# Minibinder mutations against a Gcp-like domain-containing protein

The target is a Gcp-like domain-containing protein from Candidatus Falkowbacteria.

Target sequence: MNLVIATENNKYFAVGLGGRKLQSFEILEERYQQSERLLDEIEKIIKKDKNELSDLGRIIVVIGPGDFSALRIGVATANALAYSLGIEVVGVRLNTWWLYLSYEQRLKKVWKVGLRQAQADTSKVKWVEPEYGREPNIG

Starting binder sequence: DEEELKEFIKFIFSLAREGGGKRYEDLIFAAYEIKVIILVAKRAGNKPLEKAAEKLLKEVKEELKKLQ

Every structure here is a computer model of target and binder together, and every binding outcome is a prediction, not a measurement.

1. What does I37K do, given that Ile37 in the binder's second helix only grazes target Ala80? Predicted binding is weaker, and the starting sequence remains the working design. The variant cannot be placed reliably on the target, so its contacts are unknown. A charged lysine plausibly suits this nonpolar spot poorly.

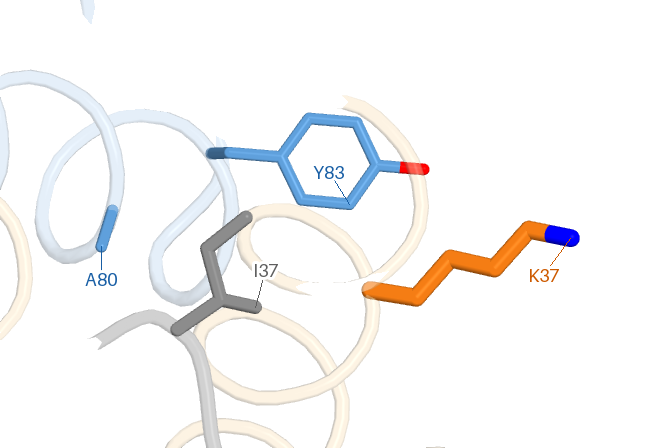
I37K is overlaid on the earlier design's pose near Ala80 and Tyr83, with the old side chain gray, the new one orange and target residues blue. Each close-up shows one of several predicted models, with close polar atoms joined by dashes; some don't hold up in repeat predictions, and the text doesn't count them.

2. Binder Phe11, in the first helix, rests on target Trp127, Val128 and Glu129, while Arg43, in the second, forms salt bridges with target Asp40 and Glu43. How does F11V/R43S fare? Predicted affinity is about the same, and neither mutation is kept. Val11 has no consistent partner, and Ser43 just brushes target Leu53. The binder shifts, losing other first-helix contacts but pairing its Asp26 with target Arg72 and its Phe29 with target Ile73, which may offset the losses.

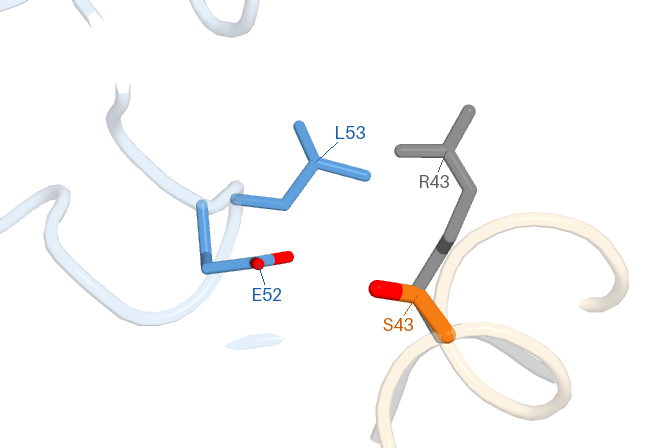
R43S is shown with target Glu52 and Leu53, the earlier binder overlaid on the variant's pose.

3. Tyr32, in the binder's second helix, makes only glancing contact with target Ser35 and Ile73. What follows from Y32A? Predicted binding is much stronger, and this becomes the working design. Ala32 has no lasting contact itself, but binder Val36 now reaches target Ile73, Glu4 meets target Trp127, and Glu7 forms a salt bridge with target Lys126. The bulky ring probably kept the binder from seating well.

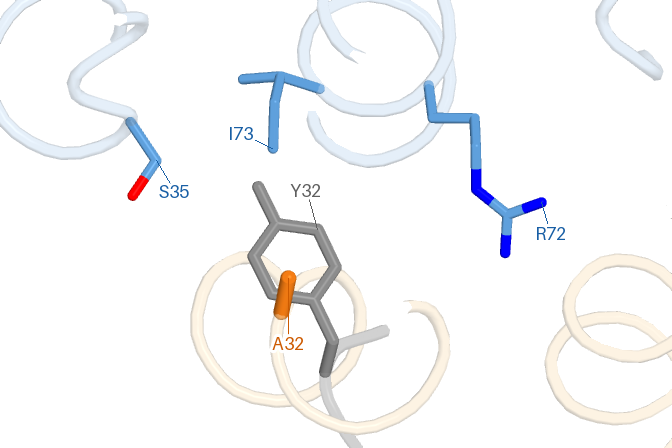
Y32A is shown with target Ser35, Arg72 and Ile73.

4. In the binder's first helix, Glu4 lies against target Tyr83 and Trp127, and Glu7 touches Trp127 and pairs with target Lys126. What is the effect of E4L/E7L? The pair is predicted to destabilize the complex greatly and is dropped. The binder moves, the leucines only skim the aromatic rings, and binder Phe8 and Phe11 lose some contacts. Losing the salt bridge is a plausible cause, since leucine cannot complement lysine's charge, but the mutations are not tested separately.

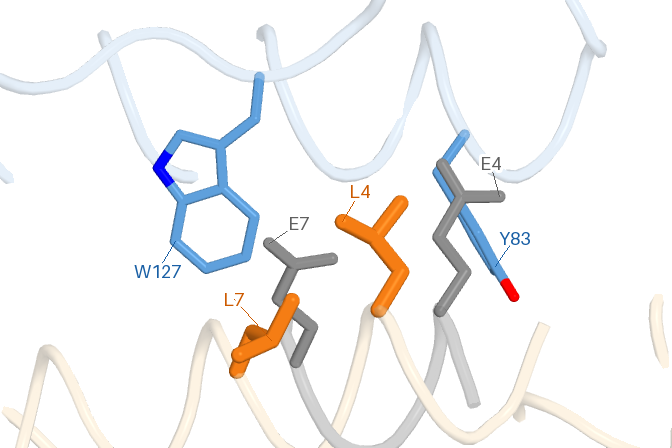
E4L/E7L is shown with target Tyr83 and Trp127, the earlier binder overlaid on the variant's pose.

5. On the binder's second helix, Phe29 leans on target Arg72, and Val40 sits among target Leu39, Thr77, Ala80 and Leu81. How does F29M/V40I compare? Predicted affinity is far lower, so the working design stands. Met29 touches target Ser69 instead of Arg72. Ile40 keeps valine's partners, yet binder Phe8, Glu18 and Val36 each lose contact with part of the target. The extra methyl group may crowd a snug site, or the loss of the ring beside Arg72 may matter.

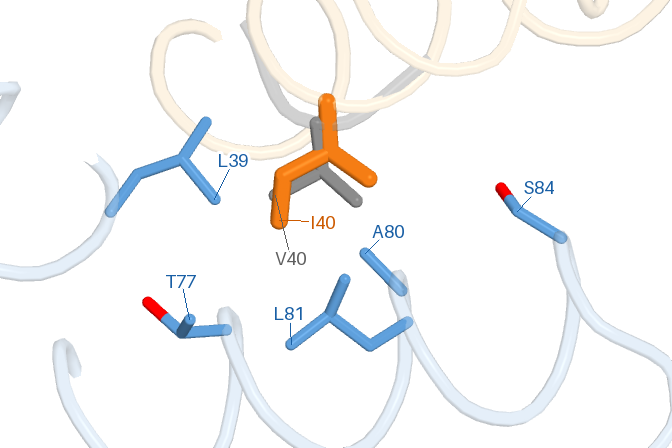
V40I is shown with target Leu39, Thr77, Ala80, Leu81 and Ser84.

6. What happens with L5V/L39N, when first-helix Leu5 contacts target Tyr83, including through a backbone hydrogen bond, and second-helix Leu39 lies against target Glu36 and Leu39? Predicted binding is weaker, and both mutations are discarded. Val5 preserves the interactions with Tyr83, whereas Asn39 hardly reaches its neighbors. Binder Glu4 trades target Trp127 for Lys126, and binder Ile37 leaves target Ala80. The likelier culprit is the polar asparagine, which covers a target leucine poorly.

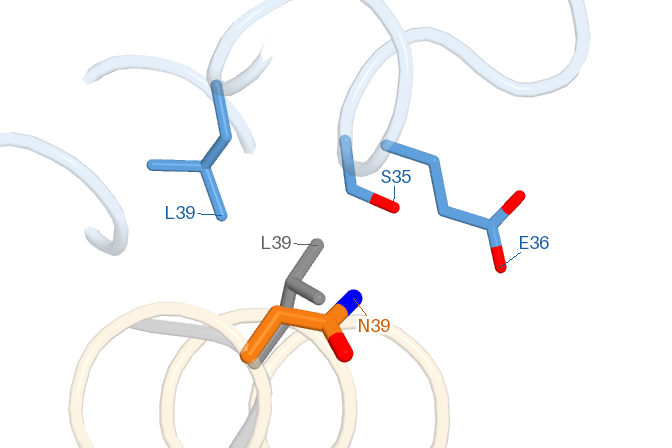
L39N is shown with target Ser35, Glu36 and Leu39.

7. Binder Glu7 pairs with target Lys126 and touches Trp127, while Ala16, also in the first helix, grazes target Arg72. Where does E7Q/A16V lead? Predicted affinity is lower, and the working design is unchanged. Val16 remains just as marginal a contact, and Gln7 retains only a light touch on Trp127. Although binder Glu4 takes over the pairing with Lys126, this step and step 4 together suggest that a negative charge is useful at position 7.

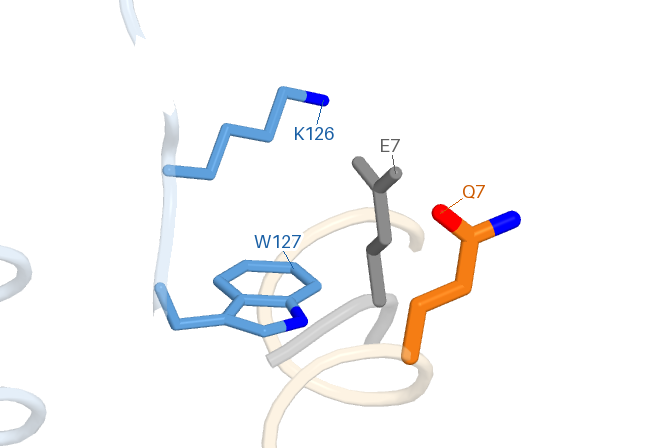
E7Q is shown with target Lys126 and Trp127.

8. The binder's first-helix Leu15 rests on target Glu129 and Pro130. In its second helix, Ala30 brushes target Arg72, and Val36 contacts target Ser35, Ile73, Ala76 and Thr77. What comes of L15Q/A30G/V36A? The trio is predicted to stabilize the complex and enters the working design. Gln15 stays against Glu129, hydrogen-bonds to target Tyr132 and makes a backbone hydrogen bond with Arg72. Gly30 and Ala36 touch only lightly, while binder Phe29 gains target Ser69 and Ile37 gains Ala76. An amide seems suited to these polar neighbors, and smaller residues may ease the second helix's fit, but the credit cannot be divided.

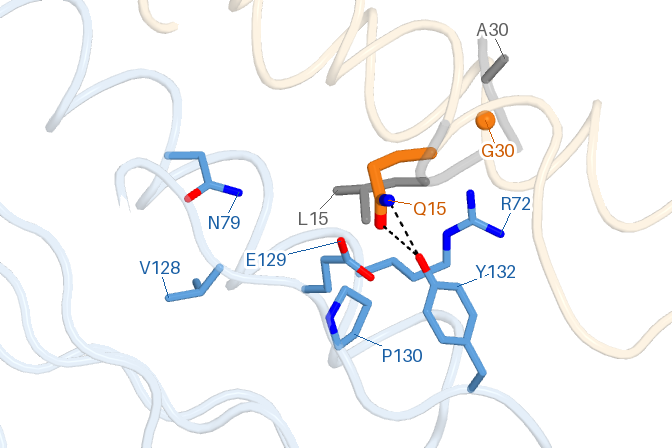
L15Q/A30G is shown with target Arg72, Asn79, Val128, Glu129, Pro130 and Tyr132.

9. Leu49, in the binder's third helix, sits against target Tyr83. How does the complex respond to L49F? Predicted binding is much weaker, so leucine stays. Phe49 touches target Ala80 as well as Tyr83, and binder Glu4 moves from target Trp127 to Lys126. These contacts hardly explain so large a loss, though the rigid ring may fit poorly in the space leucine fills.

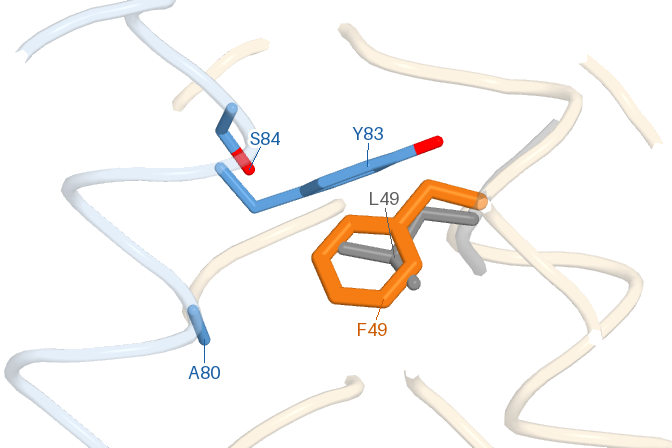
L49F is shown with target Ala80, Tyr83 and Ser84.

10. What about N46D, in the loop after the binder's second helix, where Asn46 skims target Tyr83 and Ser84? Predicted affinity is essentially unchanged, and the mutation is not adopted. Asp46 lies against Ser84 and hydrogen-bonds to it. The bond may simply repay the cost of drawing a charged group partly out of water.

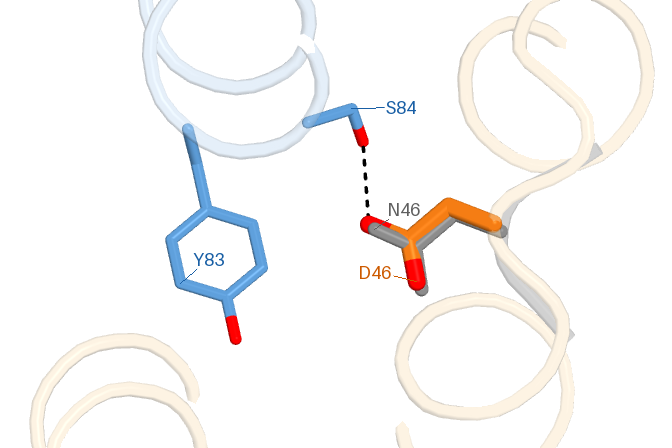
N46D is shown with target Tyr83 and Ser84.

11. Binder Leu49 still lies against target Tyr83, so what does L49N do? It is predicted to destabilize the complex severely and is set aside. No trustworthy arrangement of the two proteins emerges, leaving the new contacts unknown. Together with step 9, this suggests that the position needs both leucine's nonpolar character and its shape.

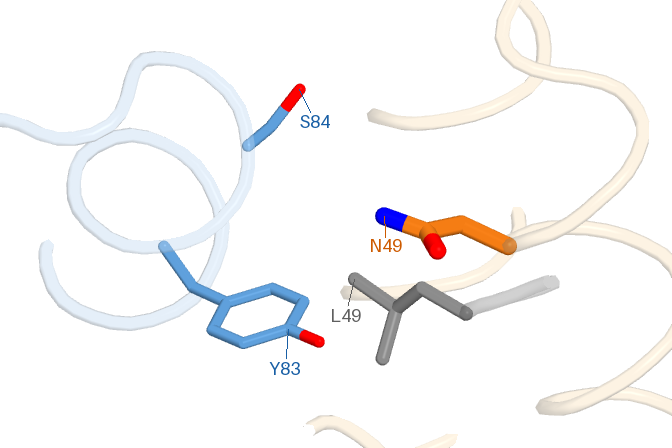
L49N is shown with target Tyr83 and Ser84.

12. Binder Glu4 contacts target Tyr83 and Trp127, and Ala44, late in the second helix, only just reaches target Ser84. How does E4L/A44L turn out? Predicted binding is stronger, and both mutations join the working design. Leu4 keeps both aromatic partners, and Leu44 extends to target Leu53 and Leu85. Binder Asn46 gains a hydrogen bond to Ser84, while Leu5 loses its backbone bond to Tyr83. Added hydrophobic burial is the likely benefit, though neither mutation is isolated. E4L also appeared in step 4, which casts further suspicion on E7L there.

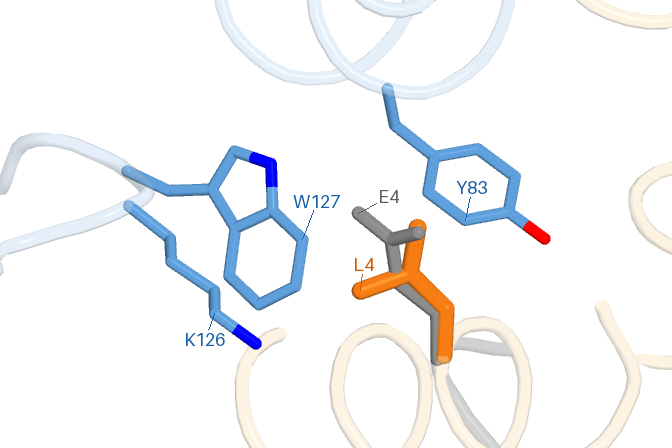
E4L is shown with target Tyr83, Lys126 and Trp127.

13. Binder Phe11 rests on target Trp127 and Glu129, Val40 on target Leu39, Thr77, Ala80 and Leu81, and Leu44 on target Leu53 and Leu85. What results from F11L/V40M/L44W? Predicted affinity falls sharply, and none of these is carried forward. The binder's placement is too uncertain to assign contacts. Enlarging two residues on the same face of the second helix could overfill the interface, though the smaller side chain at position 11 may contribute.

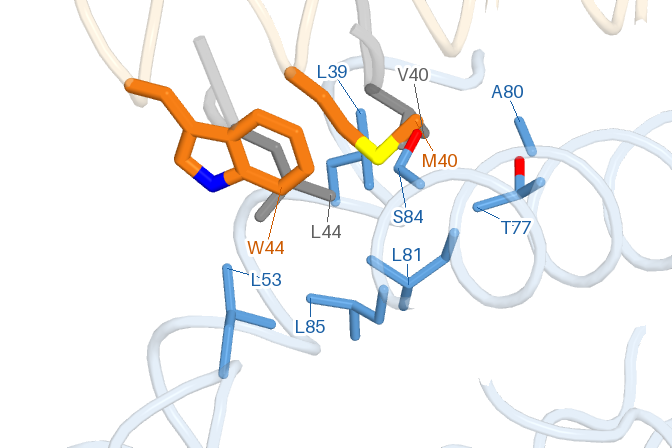
V40M/L44W is shown with target Leu39, Leu53, Thr77, Ala80, Leu81, Ser84 and Leu85.

14. With binder Phe29 against target Ser69 and Arg72, what is the effect of F29L? Predicted binding holds about level, and the working design keeps phenylalanine. Leu29 retains both partners and adds target Phe68. An aromatic ring thus appears unnecessary here, which points tentatively toward V40I in step 5, although methionine need not behave like leucine.

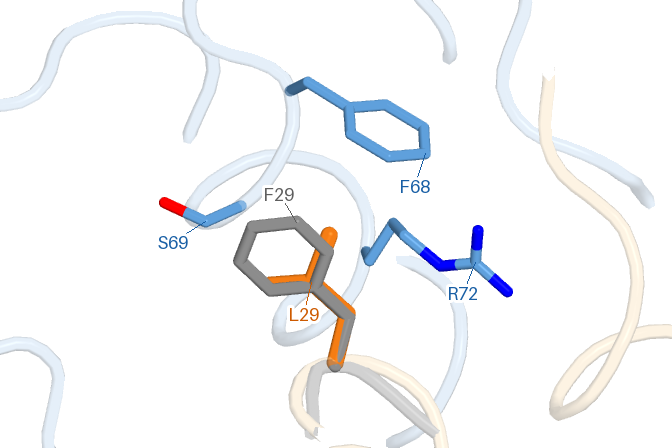
F29L is shown with target Phe68, Ser69 and Arg72.

15. Phe8, in the binder's first helix, nestles among target Asn79, Ala80, Tyr83 and Trp127. Binder Phe11 meets target Trp127 and Glu129, and Val40 fills its site by target Leu39, Thr77, Ala80 and Leu81. How does F8L/F11Y/V40A fare? Predicted binding is far weaker, and the variant is dropped. Leu8 has no stable contact, Tyr11 just grazes Trp127, and Ala40 reaches only Ala80 and Leu81. The binder shifts, pulling its Leu5 and Glu7 from their partners. Shrinking two central hydrophobic residues probably leaves gaps, though the tyrosine cannot be cleared of blame.

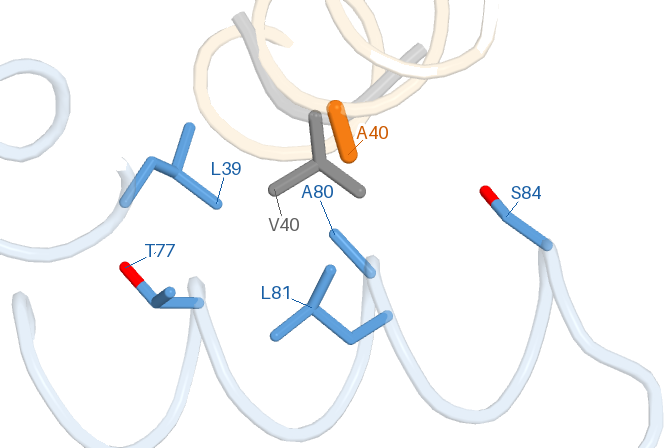
V40A is shown with target Leu39, Thr77, Ala80, Leu81 and Ser84.

16. What does F11L/A32G/I37F do, when binder Phe11 contacts target Trp127 and Glu129, Ala32 brushes target Ile73, and Ile37 lies on target Ala76 and Ala80? The combination is predicted to destabilize the complex substantially and is not kept. Leu11 holds the same partners, Gly32 has none that persist, and Phe37 sits on target Asn79 and Ala80. Binder Phe8 loses those very residues, and Glu7 loses its salt bridge. The new ring may displace Phe8, and glycine may also loosen the helix.

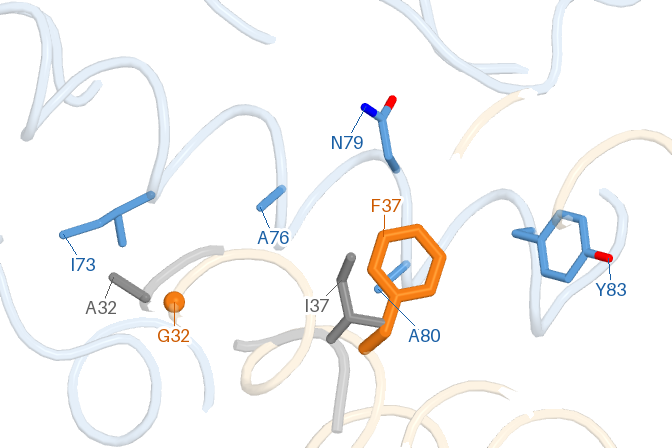
I37F/A32G is shown with target Ile73, Ala76, Asn79, Ala80 and Tyr83.

The best design overall comes from step 12 and carries E4L/L15Q/A30G/Y32A/V36A/A44L. Its interface is modeled with confidence, and its predicted binding is much stronger than the starting binder's.

Final binder sequence: DEELLKEFIKFIFSQAREGGGKRYEDLIFGAAEIKAIILVAKRLGNKPLEKAAEKLLKEVKEELKKLQ

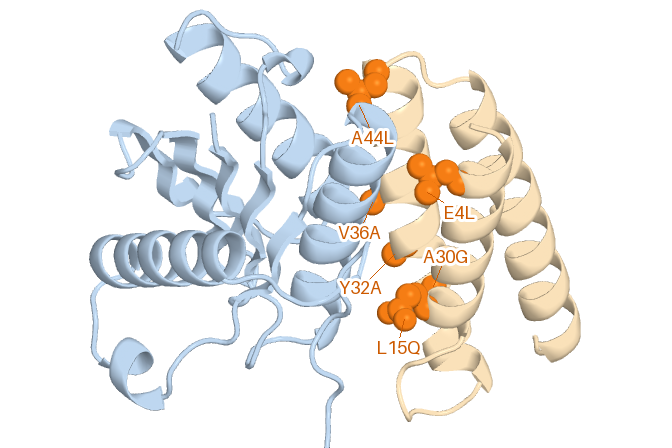
The whole final complex is shown with the target pale blue, the binder pale orange and the side chains that differ from the start as orange spheres.

For this target, the predictions favor closely fitted hydrophobic side chains at the center of the interface. Binder Leu4, Leu5, Phe8 and Leu49 gather around target Tyr83, with Leu4, Phe8 and Phe11 covering Trp127. Along the binder's second helix, Ile37 lies over target Ala76 and Ala80, Leu39 and Val40 meet target Leu39, and Leu44 reaches target Leu53 and Leu85. Position 32 is best kept small, as alanine, and position 29 accepts phenylalanine or leucine.

Around this core, the models favor matched polar groups: binder Glu7 for target Lys126, Gln15 for target Tyr132, and Glu33, which is never varied, for target Arg72. Binder Arg43 pairs with target Asp40 and Glu43, though one shifted variant manages without it, and position 46 takes asparagine or aspartate.

The predictions argue most directly against tyrosine at binder position 32, lysine at 37, and either phenylalanine or asparagine at 49. With less certainty, because these mutations come in combinations, they also discourage removing the charge at 7, shrinking Phe8, making 39 polar, resizing Val40, and placing large rings at 37 or 44.